The target was 2,5-diamino-6-(ribosylamino)-4(3H)-pyrimidinone 5'-phosphate reductase from the TACK group, with this sequence: MPKPYVIIVSAASIDGRIASKTGYSRLSCPFDLRRLHEVRASVDAIMVGANTVINDDPSLTPRYVKAIKNPIRVIIDGKLRIPLTAKVITNKEAPTIIVTTEQSDRNKTAQLMNMGVEVWVMGKERVNLRDVLEKLFTEKGVKRVLVEGGGHLNWELIKEEIADEIRLTISPYVFGAGTSFIEGEGYPTTMEGPRLRLKSVNICECGQEVVLDYTIEKG

The starting design was a 65-residue minibinder: MEEIFKQMEGAVQFFLPNLEQAKKMAEGKDKEEQAEVLGLVEERYEALVFEIKKLIKKAEEELAK

Predicted starting complex, target first:
């Protein structure tokens, strides 16, 4: 089945955390922020999990760089936990799709629709990410998707073998605890998970960050 | 309460070096590039404000217990 090319992009501490145990997630320098906005401008959709919206309230738009049009903002929120005040809902600069499950509150679904947000119910208890990606491709013409986390969404994309590329900025900090860049049930050994192929390594112009690009081998 | 103020201080301490580096990014650039850098600073500032407000709300909830 055709699906978009899926690129996971994140910054993490030296010890692989995207957020501290208190939820603090500010890690990277202005050059990394510019790189993120350039990727936002190059894709057809930006996907995040509900926790990222709740913790960071991102705009998910390519600001401060030139873009022909804004990508679709795709929020994976199986229980409809994001607040109605979130920027992705109230800011109309780009279209927003909230993807949820049959477990979510039908009244909140109706409220979102009345606010002009497209809502997809894609699964019974968990969002079926492969079906979401296929629907984005076939119904919205989405060919490239940027995933801006969080760690649990990243895990599900890896587990389902539907992510194609990872860019990771390693920032010069240590959290020691908190959410991993990829967080989930885990693999017991390196034999069970996908192999990654190093695409490039670059030192950031700030002099303190390393940018790693890997492709994910199809199994 | 002490931990919350420490977290606020940490948020500021992240912002200030980012601002200083943004100043260096803008030096010698054309107007379009300078405007881009100012937008990056604005985004970092908005994130700082959001974090501080979140910490204030957390403190208020603890005081209400």
């Amino acid at each position: 089945m055709p699906k978009p090319y899926v690129i996971i992009v994140s910054a993490a501490s030296i010890d692989g955390r995207i957020a501290s145990k208190t939820g603090y997630s500010r890690l990277s320098c202005p050059f990394d922020l510019r790189r993120l906005h350039e990727v936002r401008a190059s894709v057809d959709a930006i996907m995040v999990g509900a926790n990222t919206v709740i913790n960071d309230d991102p705009s998910l738009t390519p600001r401060y760089v030139k873009a022909i049009k804004n990508p679709i903002r795709v929020i994976i929120d199986g229980k409809l936990r994001i607040p109605l005040t979130a920027k992705v809902i109230t800011n109309k600069e780009a279209p927003t799709i909230i993807v949820t499950t049959e477990q979510s509150d039908r009244n909140k679904t109706a409220q979102l629709m009345n606010m002009g947000v497209e809502v997809w119910v894609m699964g019974k208890e968990r969002v079926n990410l492969r079906d979401v990606l296929e629907k984005l491709f076939t119904e919205k013409g989405v060919k490239r998707v940027l995933v801006e986390g969080g760690g649990h969404l990243n895990w599900e994309l890896i587990k389902e073998e539907i992510a194609d590329e990872i860019r990771l900025t390693i920032s010069p900090y240590v959290f020691g605890a908190g959410t991993s860049f990829i967080e989930g049930e885990g693999y017991p050994t390196t034999m069970e998970g996908p192999r990654l192929r190093l695409k490039s390594v670059n030192i950031c112009e700030c002099g303190q960050e390393v940018v790693l690009d890997y492709t994910i081998e199809k199994g | 309460m002490e931990e919350i103020f420490k977290q606020m201080e940490g948020a500021v301490q992240f912002f200030l070096p980012n601002l200083e580096q943004a100043k260096k990014m803008a030096e010698g650039k054309d107007k379009e590039e300078q405007a881009e850098v100012l937008g990056l600073v604005e985004e970092r500032y908005e994130a700082l404000v959001f974090e501080i407000k979140k910490l204030i709300k957390k403190a208020e909830e603890e005081l209400a217990k």

On the target, the site centred on a helical stretch bearing P30, F31, L33, R34 and H37. The preceding loop supplied T22, Y24 and R26 through C29, while I54 through D57, Y64, Y173 and C206 completed the surface. The binder faced it with two helices.

All structures and binding effects here were computed rather than measured, and may be mistaken. Each candidate was made from the best design so far, the incumbent, and compared with it.

The first candidate carried A11F, at a helix 1 alanine that only grazed target Y24. The binder with A11F was predicted to match the incumbent, so alanine stayed. The ring lay against target Y24 and R26, and binder E51 gained a salt bridge to target R26 while nearing the like-charged target D56. Added contact did not amount to a net gain.

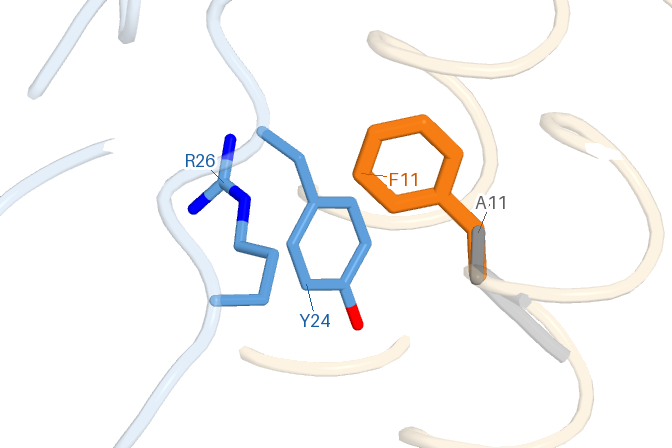
A11F is shown with target Y24 and R26, the old side chain in gray, the new one in orange and the target residues in blue. These views use one predicted model apiece and draw its polar contacts as dashes; a bond that most other predictions lack is treated as absent in the text.

E43N/R44F changed two neighbours on helix 2. E43 had touched target L33 and Y64 and hydrogen-bonded to H37, while R44 had touched target L33 and hydrogen-bonded to the backbone of S28 and C29. When the pair was introduced, predicted binding declined, and it was dropped. No reliable pose emerged, so lost hydrogen bonds were only a possible cause, and neither substitution could be blamed alone.

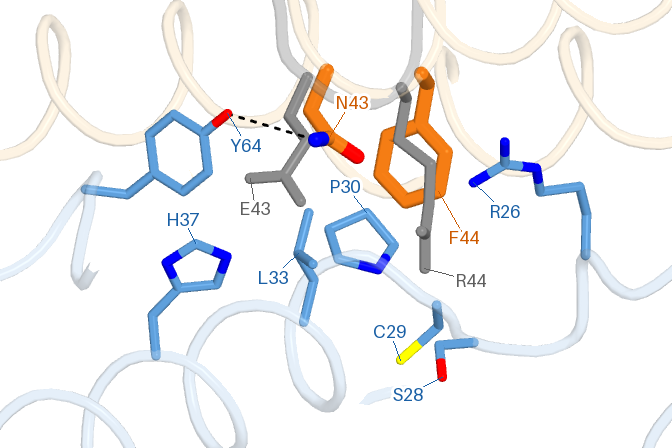
E43N/R44F is shown with target R26, S28, C29, P30, L33, H37 and Y64.

Q7S shortened a helix 1 glutamine that brushed target T22. With Q7S in place, the target was modelled as engaged about as well as before, and glutamine remained. Serine found no lasting partner, suggesting that the original contact contributed little.

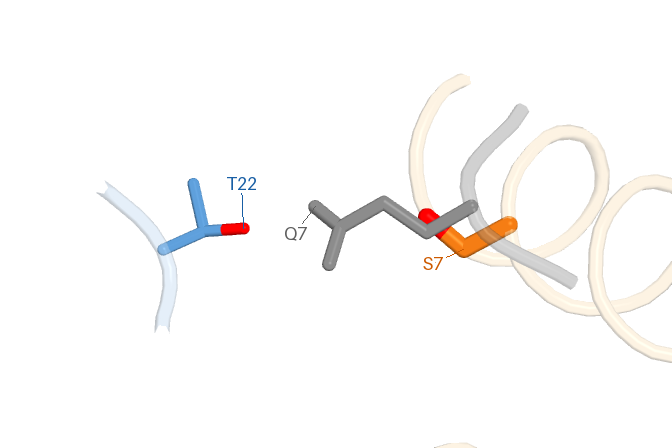
Q7S is shown with target T22.

G39L/E43F replaced a helix 2 glycine that scarcely reached target Y64, along with the glutamate that met target L33, H37 and Y64. The binder with both was predicted to underperform the incumbent and was set aside. It could not be placed confidently on the target, leaving no new contacts to interpret. Both pairs that removed binder E43 fared worse, hinting at a role for it without isolating one.

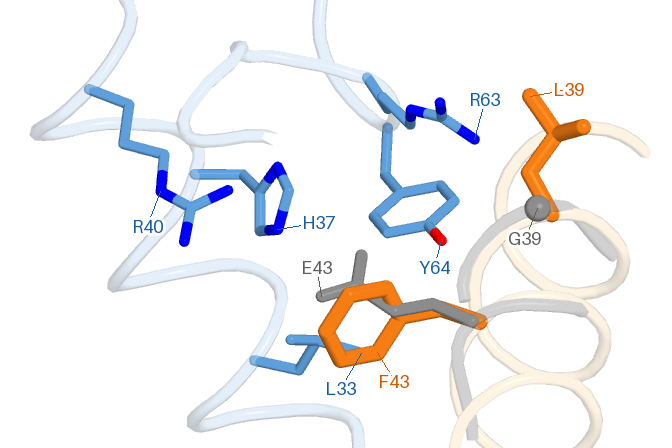
G39L/E43F is shown with target L33, H37, R40, R63 and Y64.

G39F changed only that glycine at the edge of target Y64. When it was introduced, computed binding held steady, and the incumbent stood. The new ring rested on target Y64 while binder E43 lost its contact there, so one interaction may simply have replaced another.

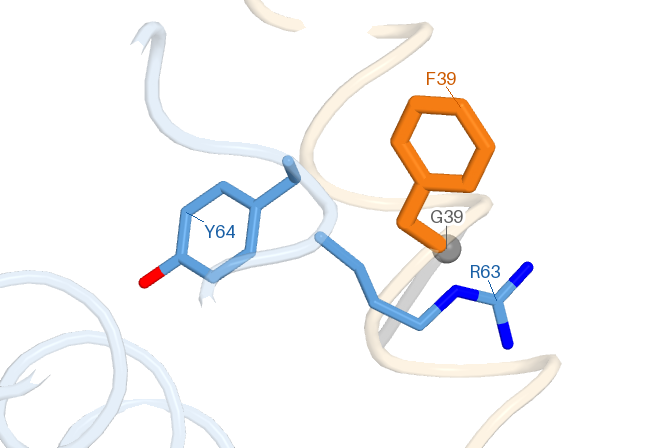
G39F is shown beside target R63 and Y64.

E36W replaced a helix 2 glutamate that formed a salt bridge with target R34 and touched Y64. With tryptophan in place, predicted engagement was about equal to the incumbent's, and it was not kept. The indole spread over target R34, H37, Y64 and V65, and binder E33 took up a salt bridge to target R34. These gains perhaps just offset the loss of the original charge pair.

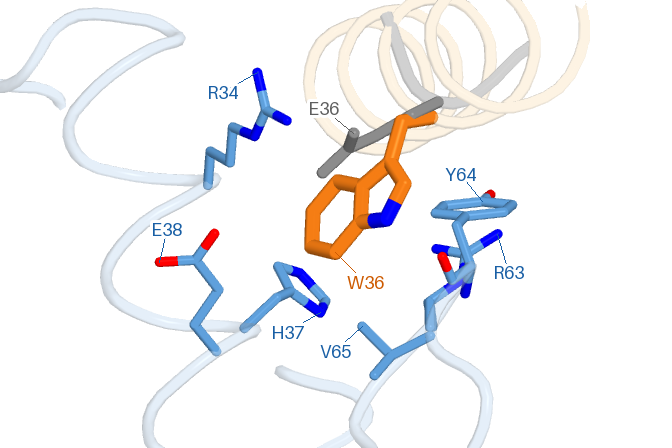
E36W is shown among target R34, H37, E38, R63, Y64 and V65.

R44H exchanged the helix 2 arginine that touched target L33 and bonded to the backbone of S28 and C29, but also sat near the positive target R26. The binder with R44H was predicted to outbind the incumbent and took its place. Histidine nestled against target C29, P30 and L33, while binder L40 gained contact with target P30 and binder E51 with target R26. A compact, largely neutral ring probably relieved the repulsion while still filling the space.

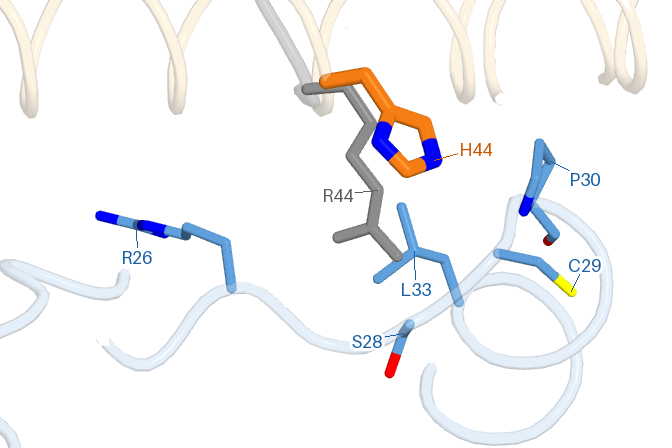
R44H is shown with target R26, S28, C29, P30 and L33.

E36V altered a glutamate that, in this incumbent, only skimmed target Y64. When valine was introduced, predicted binding improved, and it was carried forward with R44H. It fitted against target R34 and Y64, although binder E43 lost contact with that tyrosine. A small nonpolar group may suit the aromatic ring and the hydrocarbon part of the arginine. The much larger tryptophan had brought no gain, though in a different background.

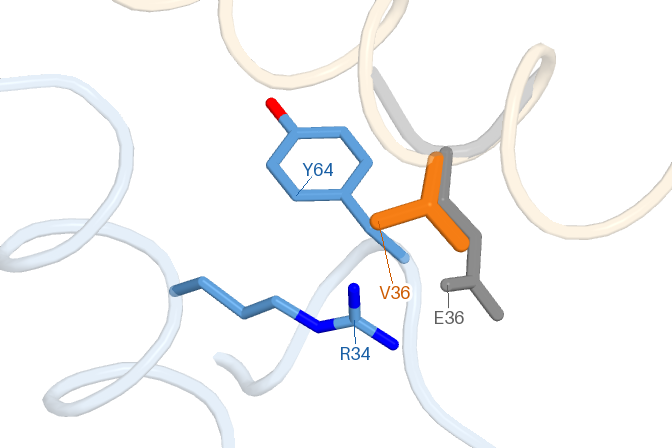
E36V is shown with target R34 and Y64.

E51F removed a helix 2 glutamate that touched target Y24, formed a salt bridge with R26 and lay near D56. With E51F in place, modelled engagement was far worse than the incumbent's, and it was rejected. Phenylalanine kept only the contact with target Y24. Losing the charge pair with target R26 probably cost much more than was saved by removing an acid near D56.

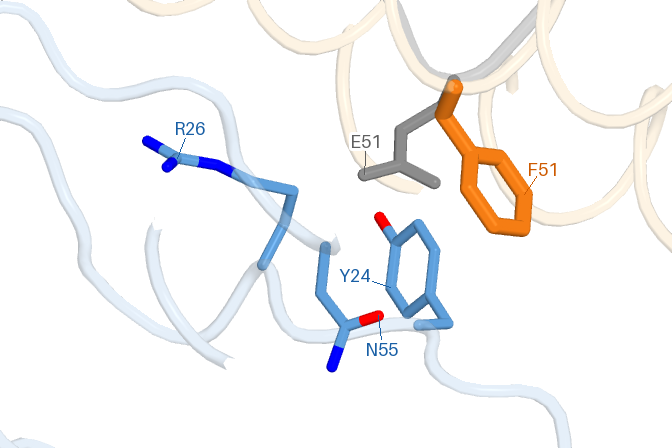
E51F is shown with target Y24, R26 and N55.

L40V trimmed a helix 2 leucine seated among target P30, L33, R34 and Y64. The binder with L40V was predicted to fall far short of the incumbent, so leucine stayed. Valine no longer reached target Y64, the backbone of binder G39 lost its hydrogen bond to that tyrosine, and binder H44 parted from target C29. The shorter side chain seemingly underfilled this central spot and loosened its neighbours.

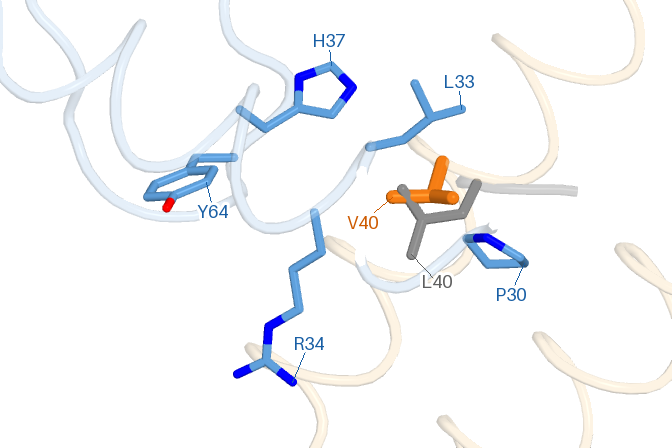
L40V is shown among target P30, L33, R34, H37 and Y64.

E46G/A47S changed two helix 2 residues, a glutamate paired with target R63 and an alanine resting on target R26. When both were introduced, computed binding declined, and neither was retained. Glycine made no stable contact, whereas serine stayed against target R26 and added a hydrogen bond. The lost salt bridge or the lower helix propensity of both new residues could have been responsible, but their effects were not separated.

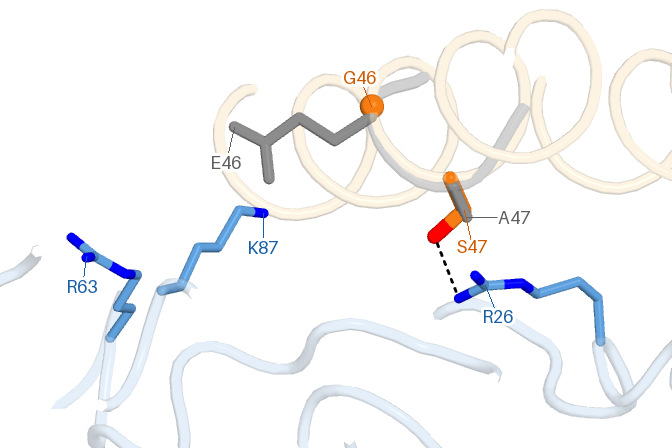
E46G/A47S is shown with target R26, R63 and K87.

N18L replaced a helix 1 asparagine lying against target P30. With leucine there, the target was predicted to be engaged less well, and asparagine was kept. Leucine still met target P30, but binder Q21 lost target F31 and C206, and binder E43 lost its packing against target H37. Although a nonpolar group often suits proline, this one may have shifted the surrounding fit.

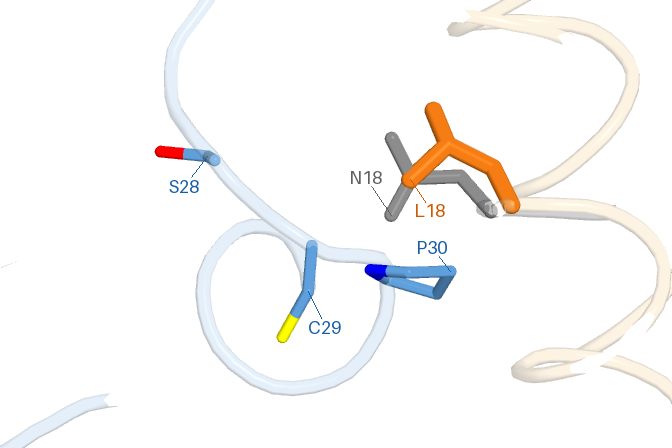
N18L is shown beside target S28, C29 and P30.

Q21I/E51D involved both helices. Q21 had touched target P30, F31 and C206, while E51 had touched target Y24 and paired with R26 close to D56. The binder with Q21I/E51D was predicted to outbind the incumbent, and both substitutions were carried forward. Isoleucine covered the same nonpolar patch, aspartate kept the salt bridge without the close approach to target D56, and binder H44 gained a hydrogen bond to the backbone of target S28. Better hydrophobic matching and reduced repulsion were both plausible, but neither substitution could be credited alone.

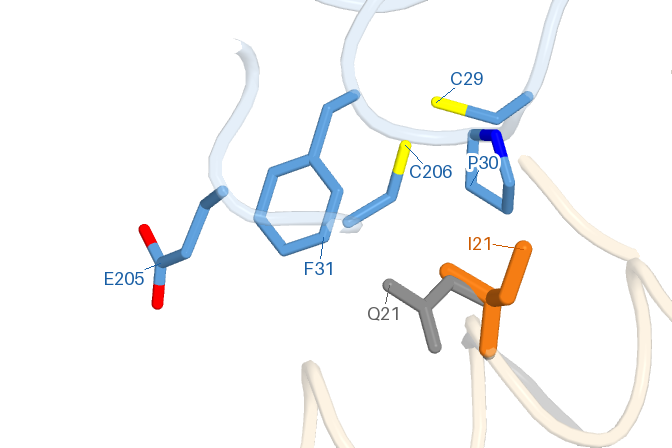
The Q21I substitution is shown with target C29, P30, F31, E205 and C206.

I21V shortened the isoleucine now lying on target P30, F31 and C206. When valine was introduced, expected binding held steady, and isoleucine remained. Valine kept target P30 and F31 but lost C206, suggesting that this last contact was dispensable.

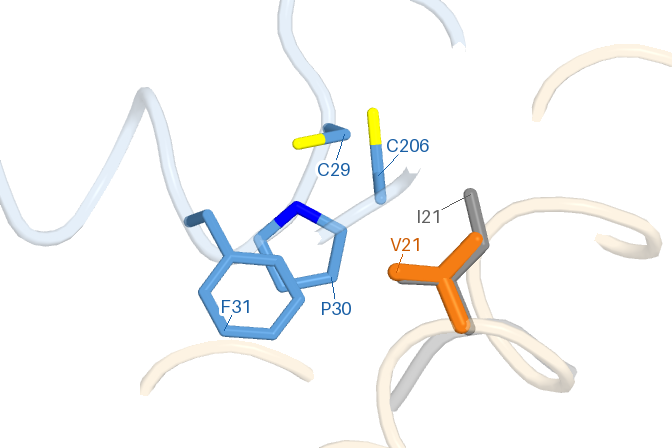
I21V is shown with target C29, P30, F31 and C206.

A22E changed a helix 1 alanine in marginal contact with target P30. With A22E in place, predicted engagement was far worse, and the candidate was discarded. Glutamate pressed against target P30, while binder L40 lost that proline, binder I21 lost target C206, and binder H44 lost its bond to target S28. A longer, charged side chain probably crowded this nonpolar patch and was costly to strip of water.

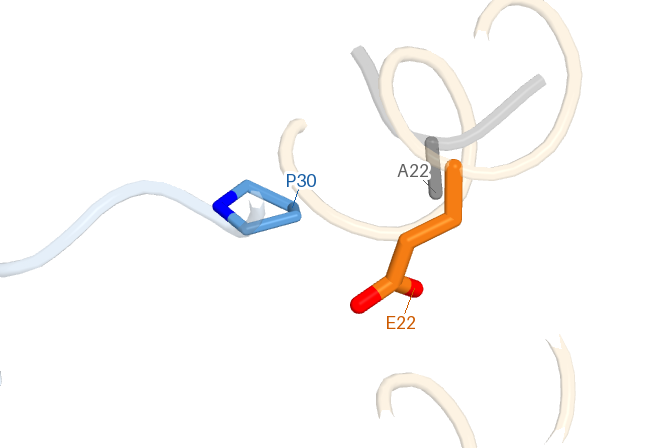
A22E is shown beside target P30.

L40W enlarged the leucine that contacted target P30, L33, R34 and Y64. The binder with L40W was predicted to underperform the incumbent and was not adopted. Tryptophan kept those partners and added target H37 and V65, but binder V36 lost target R34 and Y64, and binder E33 lost its salt bridge to target R34. Taken with L40V, this suggested a space sized for leucine.

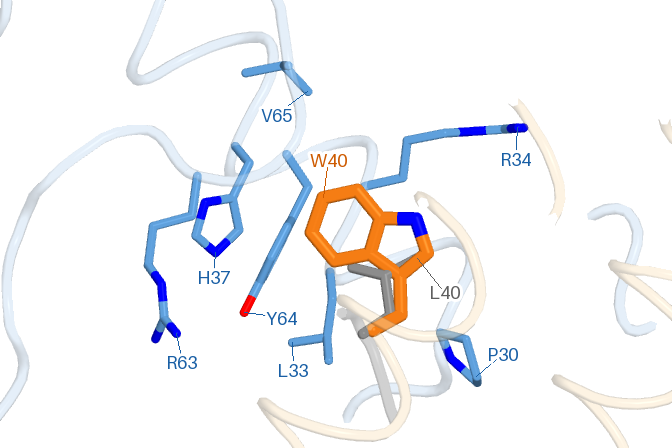
L40W is shown among target P30, L33, R34, H37, R63, Y64 and V65.

The best design overall carried Q21I/E36V/R44H/E51D and was predicted to bind far better than the start, with a confidently modelled interface. Its sequence was: MEEIFKQMEGAVQFFLPNLEIAKKMAEGKDKEEQAVVLGLVEEHYEALVFDIKKLIKKAEEELAK

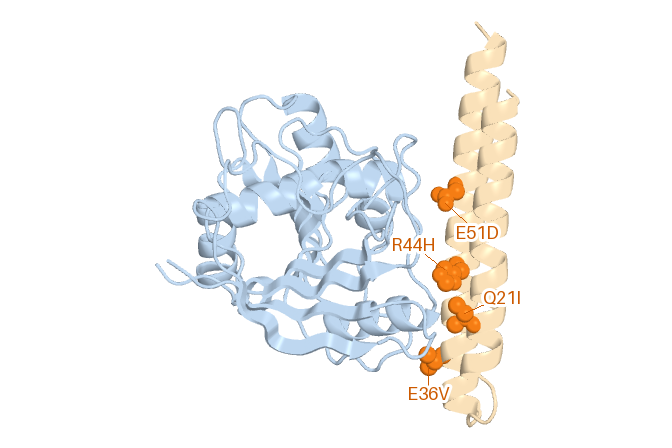
The whole final complex is shown with the target in pale blue, the binder in pale orange and the side chains that differ from the start as orange spheres.

The predictions favored a closely fitted, mostly nonpolar core around target P30, F31, L33, R34 and Y64. On the binder, that meant leucine at 40, a compact valine at 36, histidine rather than arginine at 44, and isoleucine or valine at 21. Around the core they favored an acid at binder position 51 to pair with target R26, with aspartate tested only alongside Q21I. The best design also kept binder E43 bonded to target H37. Binder F14, M25, F50 and K54 made further contacts but were never varied, so their preferences remained unknown.

The largest predicted penalties came from shrinking binder L40, replacing the acid at 51 with an aromatic ring, and putting glutamate in place of the small A22. Tryptophan at 40, leucine at 18, E46G/A47S and both pairs that removed E43 were also disfavored. Aromatic rings at binder positions 11, 36 and 39 added contact without predicted benefit, so matching size and charge appeared to matter more than covering extra surface.